Target, a DUF6129 domain-containing protein from Alphaproteobacteria: MSDAAAFDLHRVDTPLIDDPLIDAVMARITADGVGEGAVMGLRKAWPDIHFTYCLDDDIWALEPYREARGFNIYLVTGRYHCLSFTGDIGDATGLVIASLDDGGGA

Starting nanobody, numbered sequentially along its chain: QVQLQESGGGLVQAGGSLRLSCAASGSTSSINIMGWYRQAPGKEREFVAAIISDGTTNYADSVKGRFTISRDNAKNTVYLQMNSLKPEDTAVYYCAVSLGLQLRPGYWGQGTQVTVSS

The two are predicted to dock like this:
Amino acid sequence: MSDAAAFDLHRVDTPLIDDPLIDAVMARITADGVGEGAVMGLRKAWPDIHFTYCLDDDIWALEPYREARGFNIYLVTGRYHCLSFTGDIGDATGLVIASLDDGGGA
Amino acid sequence: QVQLQESGGGLVQAGGSLRLSCAASGSTSSINIMGWYRQAPGKEREFVAAIISDGTTNYADSVKGRFTISRDNAKNTVYLQMNSLKPEDTAVYYCAVSLGLQLRPGYWGQGTQVTVSS
């Protein structure tokens, strides 16, 4: 924990989200399948992190933080007021899991 | 509710420049993504550029290097600086915004015509 705080002195002592955590999240989604059920499991595993599931329609063509087979990951922050997208992992307090399919088997 | 007012369209010669503006009013506190789409006659509406509240931008490949999106958070206004305009940029340009963590637009402007003559 203290090594993570030394990684970026302009952030909280222990960042909520780093790249190894995102790796673990992606591996779990890949194993469980993309959908709301997988996100419920993520919330149990990482209760201090915000997770949201949605469709990635690519209408805005926002650049995802991570790309995977069947889903993209976007960073969000709630540090200031409302949840909003961020491009800065050091500010991130949550992840959006965006499905590239039409809503997972509807 | 959010209302969007676009301005700055018009007729310009190829190689010229225009600057579009779009002011958002109403319940603007949850606006996250602001951006621009365009639609040429007989074509589908296509993405042009977007900017999120932290200033991160994205552009369609067809406009990279020529168009610049920016926003003034204090005025809830998004801008599109269009340089090196080509006849194929001729279209109605629409301002769009999304609220919260929506990845697709929730509100649209009325559109402003941009015409680039050769």

Every structure and binding outcome here comes from computation rather than experiment.

## Trial 1

Problem: Suppose someone swaps Asp54His in CDR2 and Leu103Met in CDR3 into the binder. Is that an upgrade for binding?

Solution: No, a predicted downgrade. Asp54 hydrogen-bonds to target Thr86 and the Gly87 backbone, while Leu103 rests against target Asp56, Tyr74 and Phe85. Histidine may be unable to replace the compact aspartate as a hydrogen-bond partner, but the variant cannot be placed reliably. The starting sequence remains the working design.

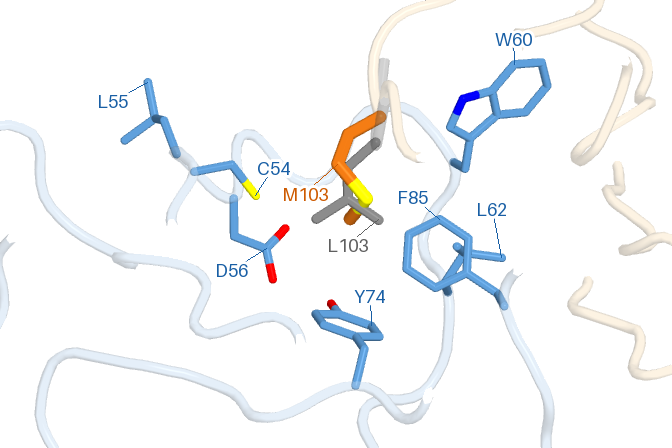
Leu103Met near target Asp56, Tyr74 and Phe85, with the old side chain gray, the new one orange and target residues blue. The close-ups each come from a single predicted structure, whose polar contacts are dashed; a bond that most other predictions lack is treated as absent in the text.

## Trial 2

Problem: What would you expect from applying Asn58His in CDR2 and Leu101Ser in CDR3 to the binder?

Solution: Expect stronger binding, probably. Asn58 hydrogen-bonds to the target's Ala61 backbone, whereas the larger histidine lies against target Leu62 and Glu63 and bonds to the latter's backbone. Ser101 gives up leucine's contacts with target Val76, Ser84 and Phe85, only grazing Cys82 and Leu83.

Elsewhere, binder Lys64 gains a salt bridge to target Glu63 and binder Ser98 a hydrogen bond to target Trp60, while binder Arg104 loses its bridge to target Asp57. The new polar contacts may outweigh the losses, though neither substitution can be credited alone. Both enter the working design.

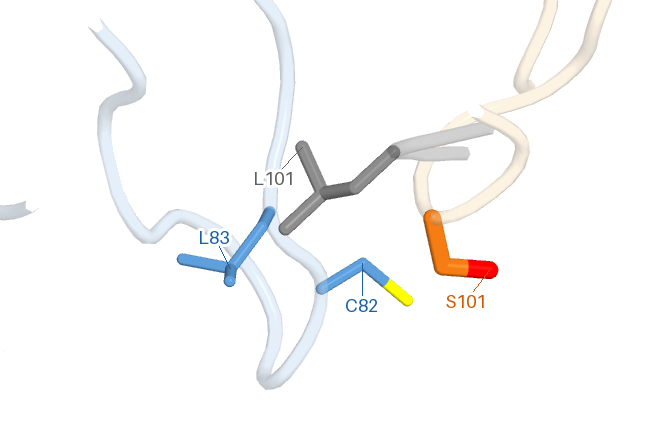
Leu101Ser beside target Cys82 and Leu83, with the old binder laid onto the new pose.

## Trial 3

Problem: Would you expect Ala96Ser and Gly100Met, both in CDR3, to help this binder engage the target?

Solution: No, predicted engagement seems unaffected. Serine meets target Trp60 as alanine does, and methionine, like glycine, only skims target Leu83 and Ser84. Its long side chain apparently finds little to bury itself against. Neither substitution is kept.

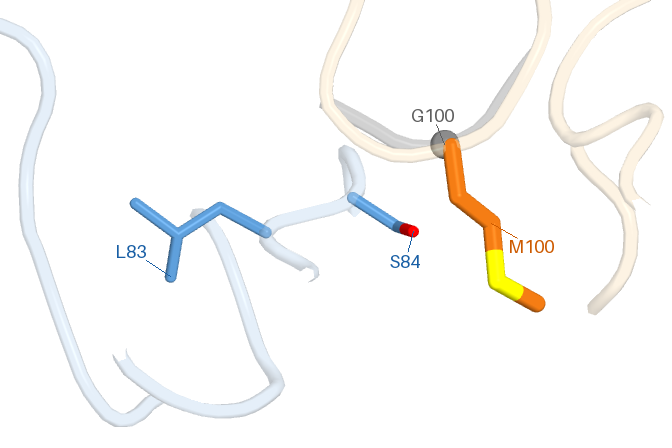
Gly100Met beside target Leu83 and Ser84.

## Trial 4

Problem: Suppose the binder takes Gly35Lys in CDR1 and Gly100Leu in CDR3. Is that an upgrade?

Solution: No, a large predicted downgrade. Gly35 sits at the edge of target Trp60, and Gly100 brushes target Cys82, Leu83 and Ser84. The variant has no dependable modelled position. Since a bulky methionine appears tolerated at position 100, the likelier culprit is lysine, which brings size and charge next to the tryptophan. The working design stands.

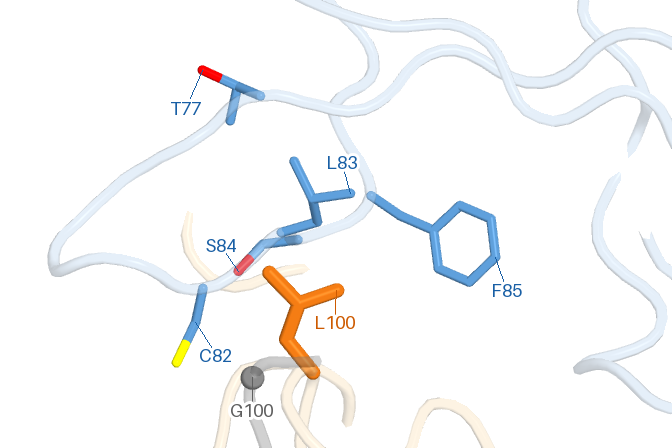
Gly100Leu near target Cys82, Leu83 and Ser84, overlaid on the earlier pose.

## Trial 5

Problem: What would you expect if Arg104Val and Pro105Asn were applied to the binder's CDR3?

Solution: Expect much weaker binding. In the working design, Arg104 forms a salt bridge with target Asp58 and bonds to its backbone, while Pro105 leans on target Trp60. Valine cannot pair with a charge, and asparagine probably suits an aromatic surface less well than proline's ring. The new contacts are uncertain, and both substitutions are dropped.

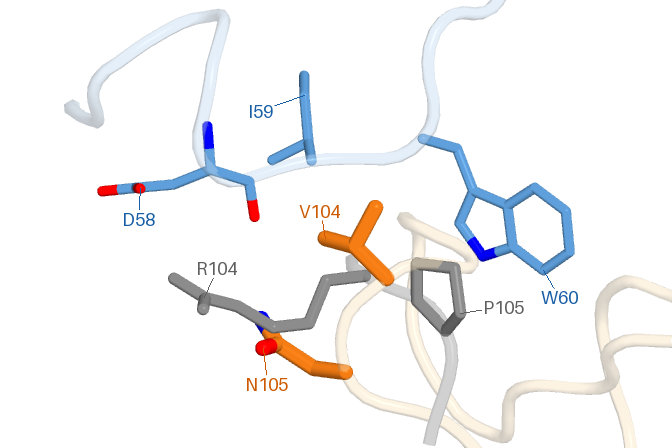
Arg104Val and Pro105Asn near target Asp58, Ile59 and Trp60, overlaid on the earlier pose.

## Trial 6

Problem: Would you expect Val97Tyr and Leu103Ile in CDR3 to help the binder?

Solution: No, they are predicted to hinder engagement severely. Val97 has only glancing contact with target Trp60. Leu103 nestles against target Ile59 and Phe85 and shares a backbone hydrogen bond with Trp60. Isoleucine's branch near the backbone or tyrosine's bulk could distort this loop, but no trustworthy pose settles the matter. Neither is adopted.

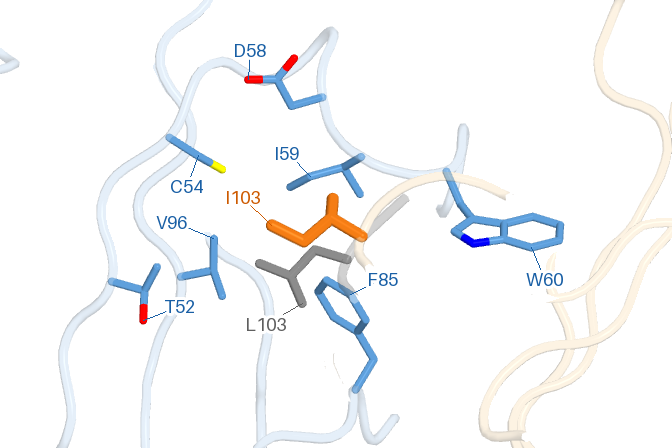
Leu103Ile among target Ile59, Trp60 and Phe85.

## Trial 7

Problem: Suppose someone swaps in His58Asp in CDR2 and Ser101Met in CDR3. Does that upgrade the binder?

Solution: No, it is a steep predicted downgrade, with the binding arrangement unresolved. His58 contacts target Leu62 and Glu63, so aspartate would put a negative charge beside another, plausibly repelling it. Methionine also adds bulk where Ser101 lightly meets target Cys82 and Leu83. The working design is unchanged.

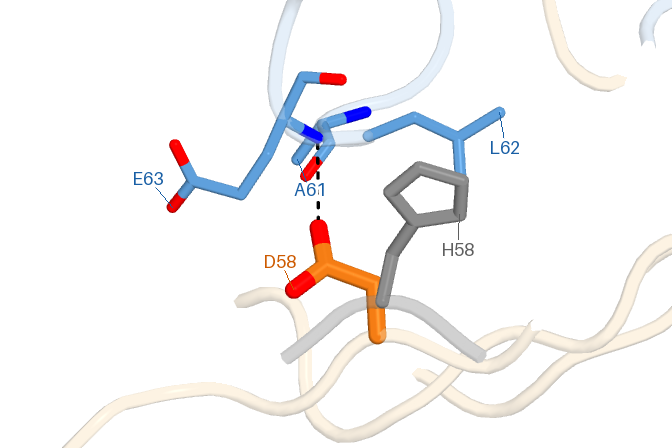
His58Asp beside target Ala61, Leu62 and Glu63.

## Trial 8

Problem: What would you expect from a binder carrying Asn32Arg in CDR1 and Ala50His in CDR2?

Solution: Expect far weaker binding. Asn32 touches target Ser84 and hydrogen-bonds to the Phe85 backbone, and Ala50 sits against target Trp60. Both replacements are considerably larger and may crowd these close contacts, although the prediction cannot say where they settle. Both are discarded.

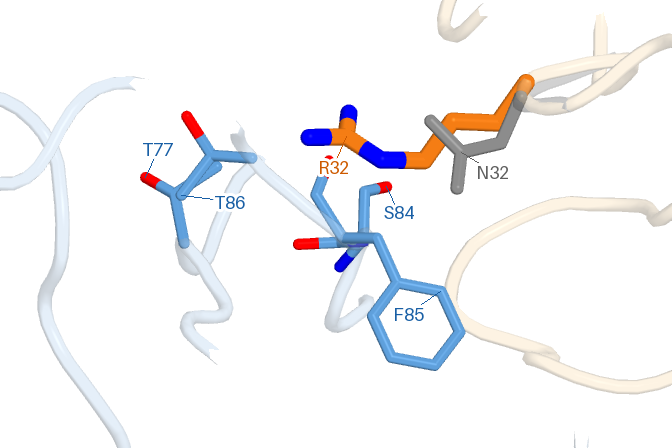
Asn32Arg near target Ser84, Phe85 and Thr86, overlaid on the earlier pose.

## Trial 9

Problem: Would you expect Gly35Asp in CDR1 and Pro105Tyr in CDR3 to help the binder engage?

Solution: No, they should hinder predicted engagement greatly. Gly35 and Pro105 both border target Trp60, the proline more closely. Burying a carboxylate there would probably be costly, and a tyrosine ring may not fit. No reliable complex emerges to separate these explanations, and the pair is left behind.

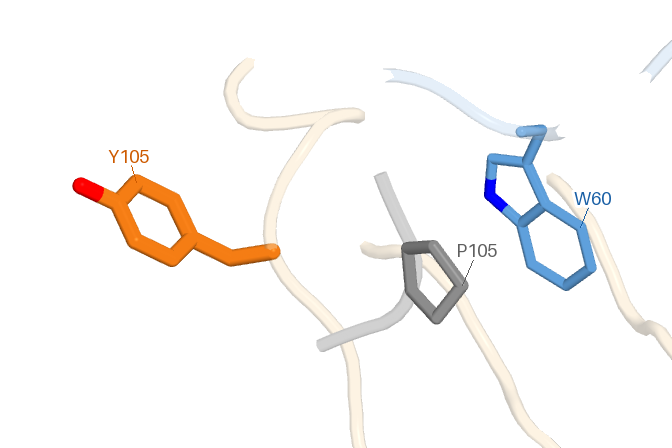
Pro105Tyr beside target Trp60, overlaid on the earlier pose.

## Trial 10

Problem: Suppose the binder receives Gly35Gln in CDR1 and Val97Pro in CDR3. Is that an upgrade?

Solution: No, a major predicted downgrade, with no clear docking position. Both original residues only graze target Trp60, so lost contacts explain little. Lysine, aspartate and glutamine at position 35 all accompany large losses, suggesting a lack of room, though none is tested alone. Proline could also disrupt the backbone leading into CDR3. The working design stays.

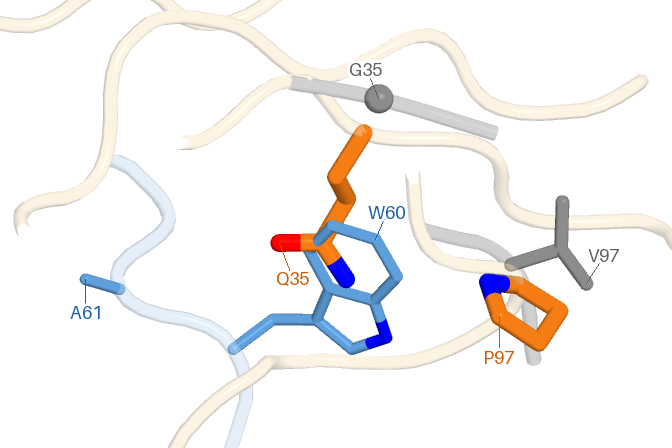
Gly35Gln and Val97Pro near target Trp60 and Ala61, overlaid on the earlier pose.

## Trial 11

Problem: What would you expect if the binder acquired Ile52Leu in CDR2 and Pro105Ile in CDR3?

Solution: Expect weaker binding, likely. Leu52 keeps isoleucine's contact with target Phe85 and adds Thr86, and Ile105 still meets target Trp60. However, neighbouring binder Arg104 loses its hydrogen bond to the target's Asp58 backbone. Proline's rigidity may help hold that part of the loop in place. The pair is not carried forward.

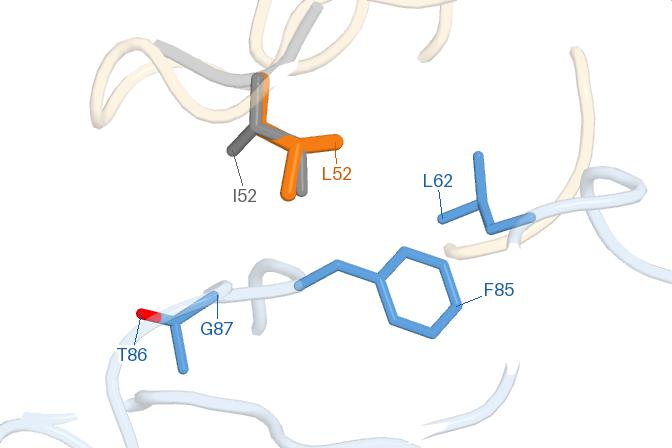
Ile52Leu near target Leu62, Phe85 and Thr86.

## Trial 12

Problem: Would you expect Thr56Tyr and Tyr59Gln in the binder's CDR2 to help engagement?

Solution: No, they are expected to hinder it badly. Thr56 lies against target Gly87 and hydrogen-bonds to its backbone, while Tyr59 just reaches target Glu63. Tyrosine holds its hydroxyl much farther out than threonine and may overshoot that bond, and losing the ring at 59 could unsettle the nanobody itself. The variant's placement is uncertain, and neither substitution is retained.

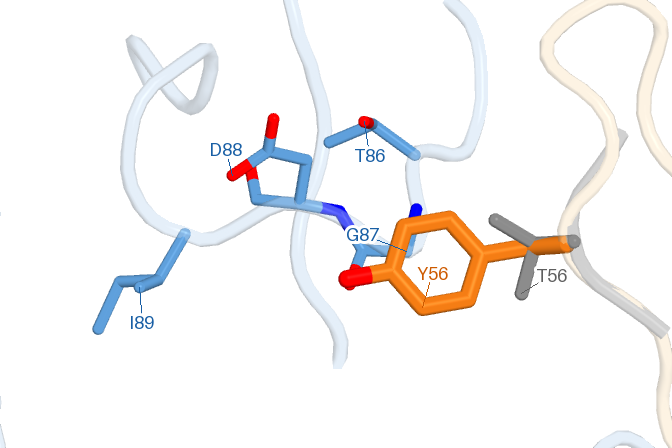
Thr56Tyr near target Thr86, Gly87 and Asp88, overlaid on the earlier pose.

## Trial 13

Problem: Suppose someone puts Ile33Thr in CDR1 and Ala96Met in CDR3. Is the binder upgraded?

Solution: No, predicted binding falls sharply, leaving no credible pose. Ile33 spans target Trp60 and Phe85, and Ala96 also abuts Trp60. Threonine offers these rings less nonpolar surface, while methionine may overfill a space that accepts alanine or serine. The working design is kept.

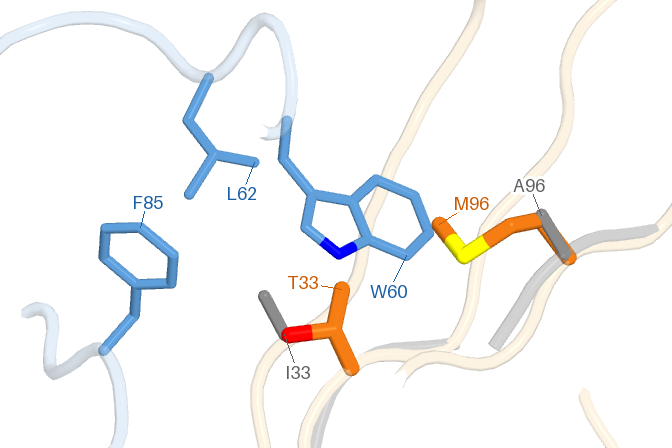
Ile33Thr and Ala96Met near target Trp60, Leu62 and Phe85, overlaid on the earlier pose.

## Trial 14

Problem: What would you expect from Val97Asp and Ser101Leu in the binder's CDR3?

Solution: Expect a large loss of binding. Val97 is marginally in contact with target Trp60, as Ser101 is with target Cys82 and Leu83, and the variant's contacts cannot be assigned. Such light contacts do not explain the loss, though a charge at 97 or extra bulk at 101 might reshape the loop. Both substitutions are dropped.

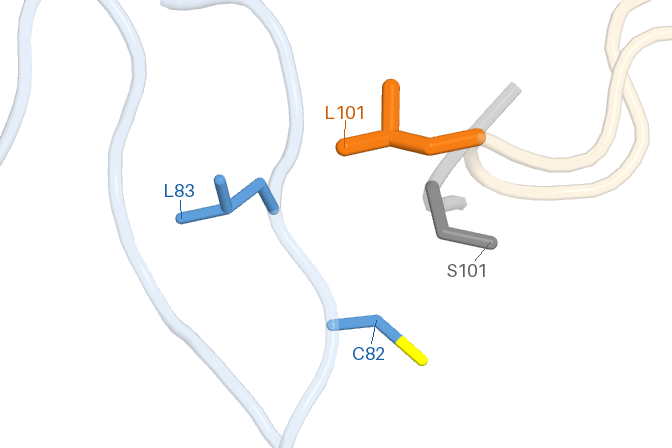
Ser101Leu beside target Cys82 and Leu83, overlaid on the earlier pose.

## Trial 15

Problem: Would you expect Ile52Leu in CDR2 and Gly100Ser in CDR3 to help this binder?

Solution: Yes, they are predicted to help. Leu52 again reaches target Thr86 as well as Phe85. Where glycine hardly meets the target, Ser100 settles against its Cys82 and hydrogen-bonds to its Ser84, so a short side chain seems to fit. Comparison with trial 11 shows that Gly100Ser is a better companion to Ile52Leu than Pro105Ile is, without revealing what leucine does alone. Both substitutions join the working design.

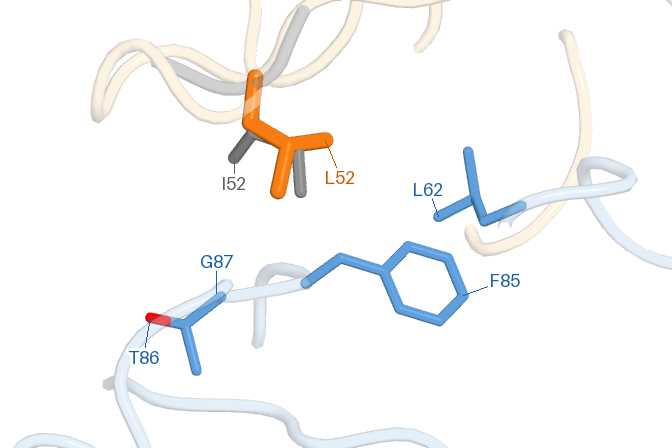
Ile52Leu beside target Phe85, Thr86 and Gly87.

## Trial 16

Problem: Suppose the binder takes Asn32Thr in CDR1 and Ser100Ala in CDR3. Is that an upgrade?

Solution: Yes, a predicted upgrade. Thr32 stays against target Ser84 but loses the hydrogen bond to the Phe85 backbone. Ala100 stays against target Cys82 but loses the bond to Ser84. Binder Ile33 trades target Phe85 for Leu62, and binder Tyr37 loses a bond to the target's Ala61 backbone.

These contacts do not explain the gain. Perhaps the lost bonds scarcely repay the cost of stripping water from polar groups. Both substitutions are carried forward.

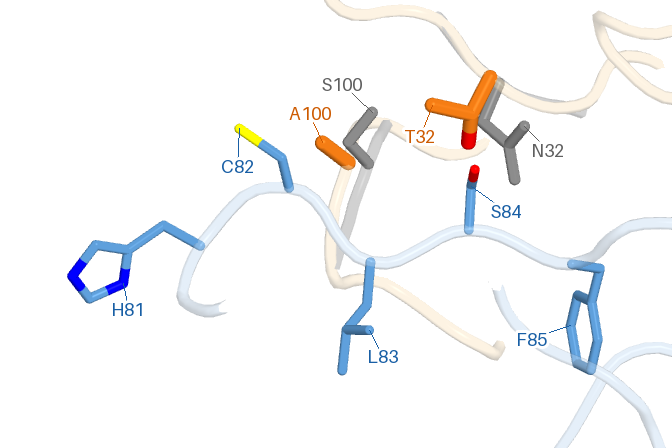
Ser100Ala and Asn32Thr near target Cys82, Ser84 and Phe85.

## Trial 17

Problem: What would you expect if Ala100Gly and Ser101Leu were applied to the binder's CDR3?

Solution: Expect much weaker binding. In the working design, Ser101 now hydrogen-bonds to the backbone of target His81 and Leu83. Leucine instead reaches a largely nonpolar patch including target Val76, Leu83, Phe85 and Val96, while glycine gives up alanine's contact with target Cys82.

The binder shifts, and its Leu103 loses both its contact with target Ile59 and its backbone bond to Trp60. The added hydrophobic contact seems a poor trade for the backbone pairing, and neither substitution is kept.

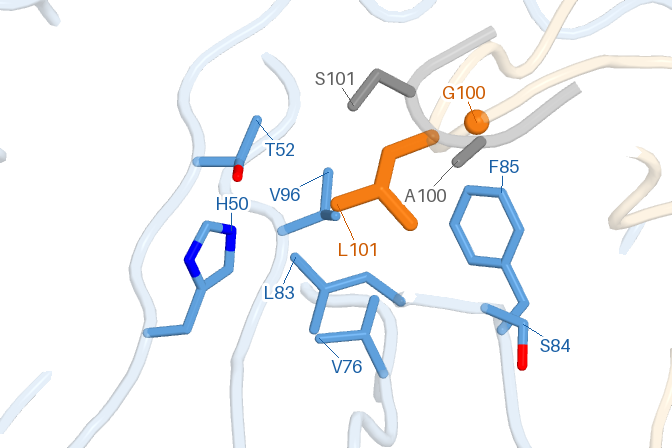
Ser101Leu and Ala100Gly near target Val76, Leu83, Phe85 and Val96, with the old binder laid onto the new pose.

## What the predictions favor

The best design comes from trial 16 and carries Asn32Thr, Ile52Leu, Asn58His, Gly100Ala and Leu101Ser. It is predicted to bind far better than the start, with a confidently modelled interface.

Its sequence: QVQLQESGGGLVQAGGSLRLSCAASGSTSSITIMGWYRQAPGKEREFVAAILSDGTTHYADSVKGRFTISRDNAKNTVYLQMNSLKPEDTAVYYCAVSLASQLRPGYWGQGTQVTVSS

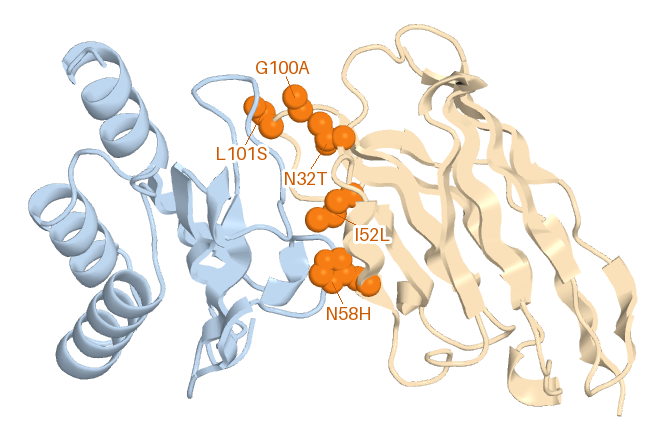
The final complex, with the target pale blue, the binder pale orange and side chains that differ from the start as orange spheres.

The predictions favor a close, mostly nonpolar fit around target Trp60, supplied by binder Ile33, Tyr37, Phe47 and Pro105, with small residues at 35, 50 and 96 and a hydrogen bond from Ser98. Binder leucines at 52 and 103 cover target Phe85.

Around this core, they favor matched polar groups: binder Asp54 and Thr56 at target Thr86 and Gly87, and binder His58 and Lys64 at target Glu63. Along target His81 to Ser84, they prefer the binder's compact Thr32, Ala100 and Ser101, the last bonding to the target backbone.

Because substitutions come in pairs, individual preferences remain inferences. The predictions argue against added bulk or charge around target Trp60, an acid facing target Glu63, a large hydrophobic residue at binder position 101, and disturbance of the binder's Leu103 to Pro105 stretch.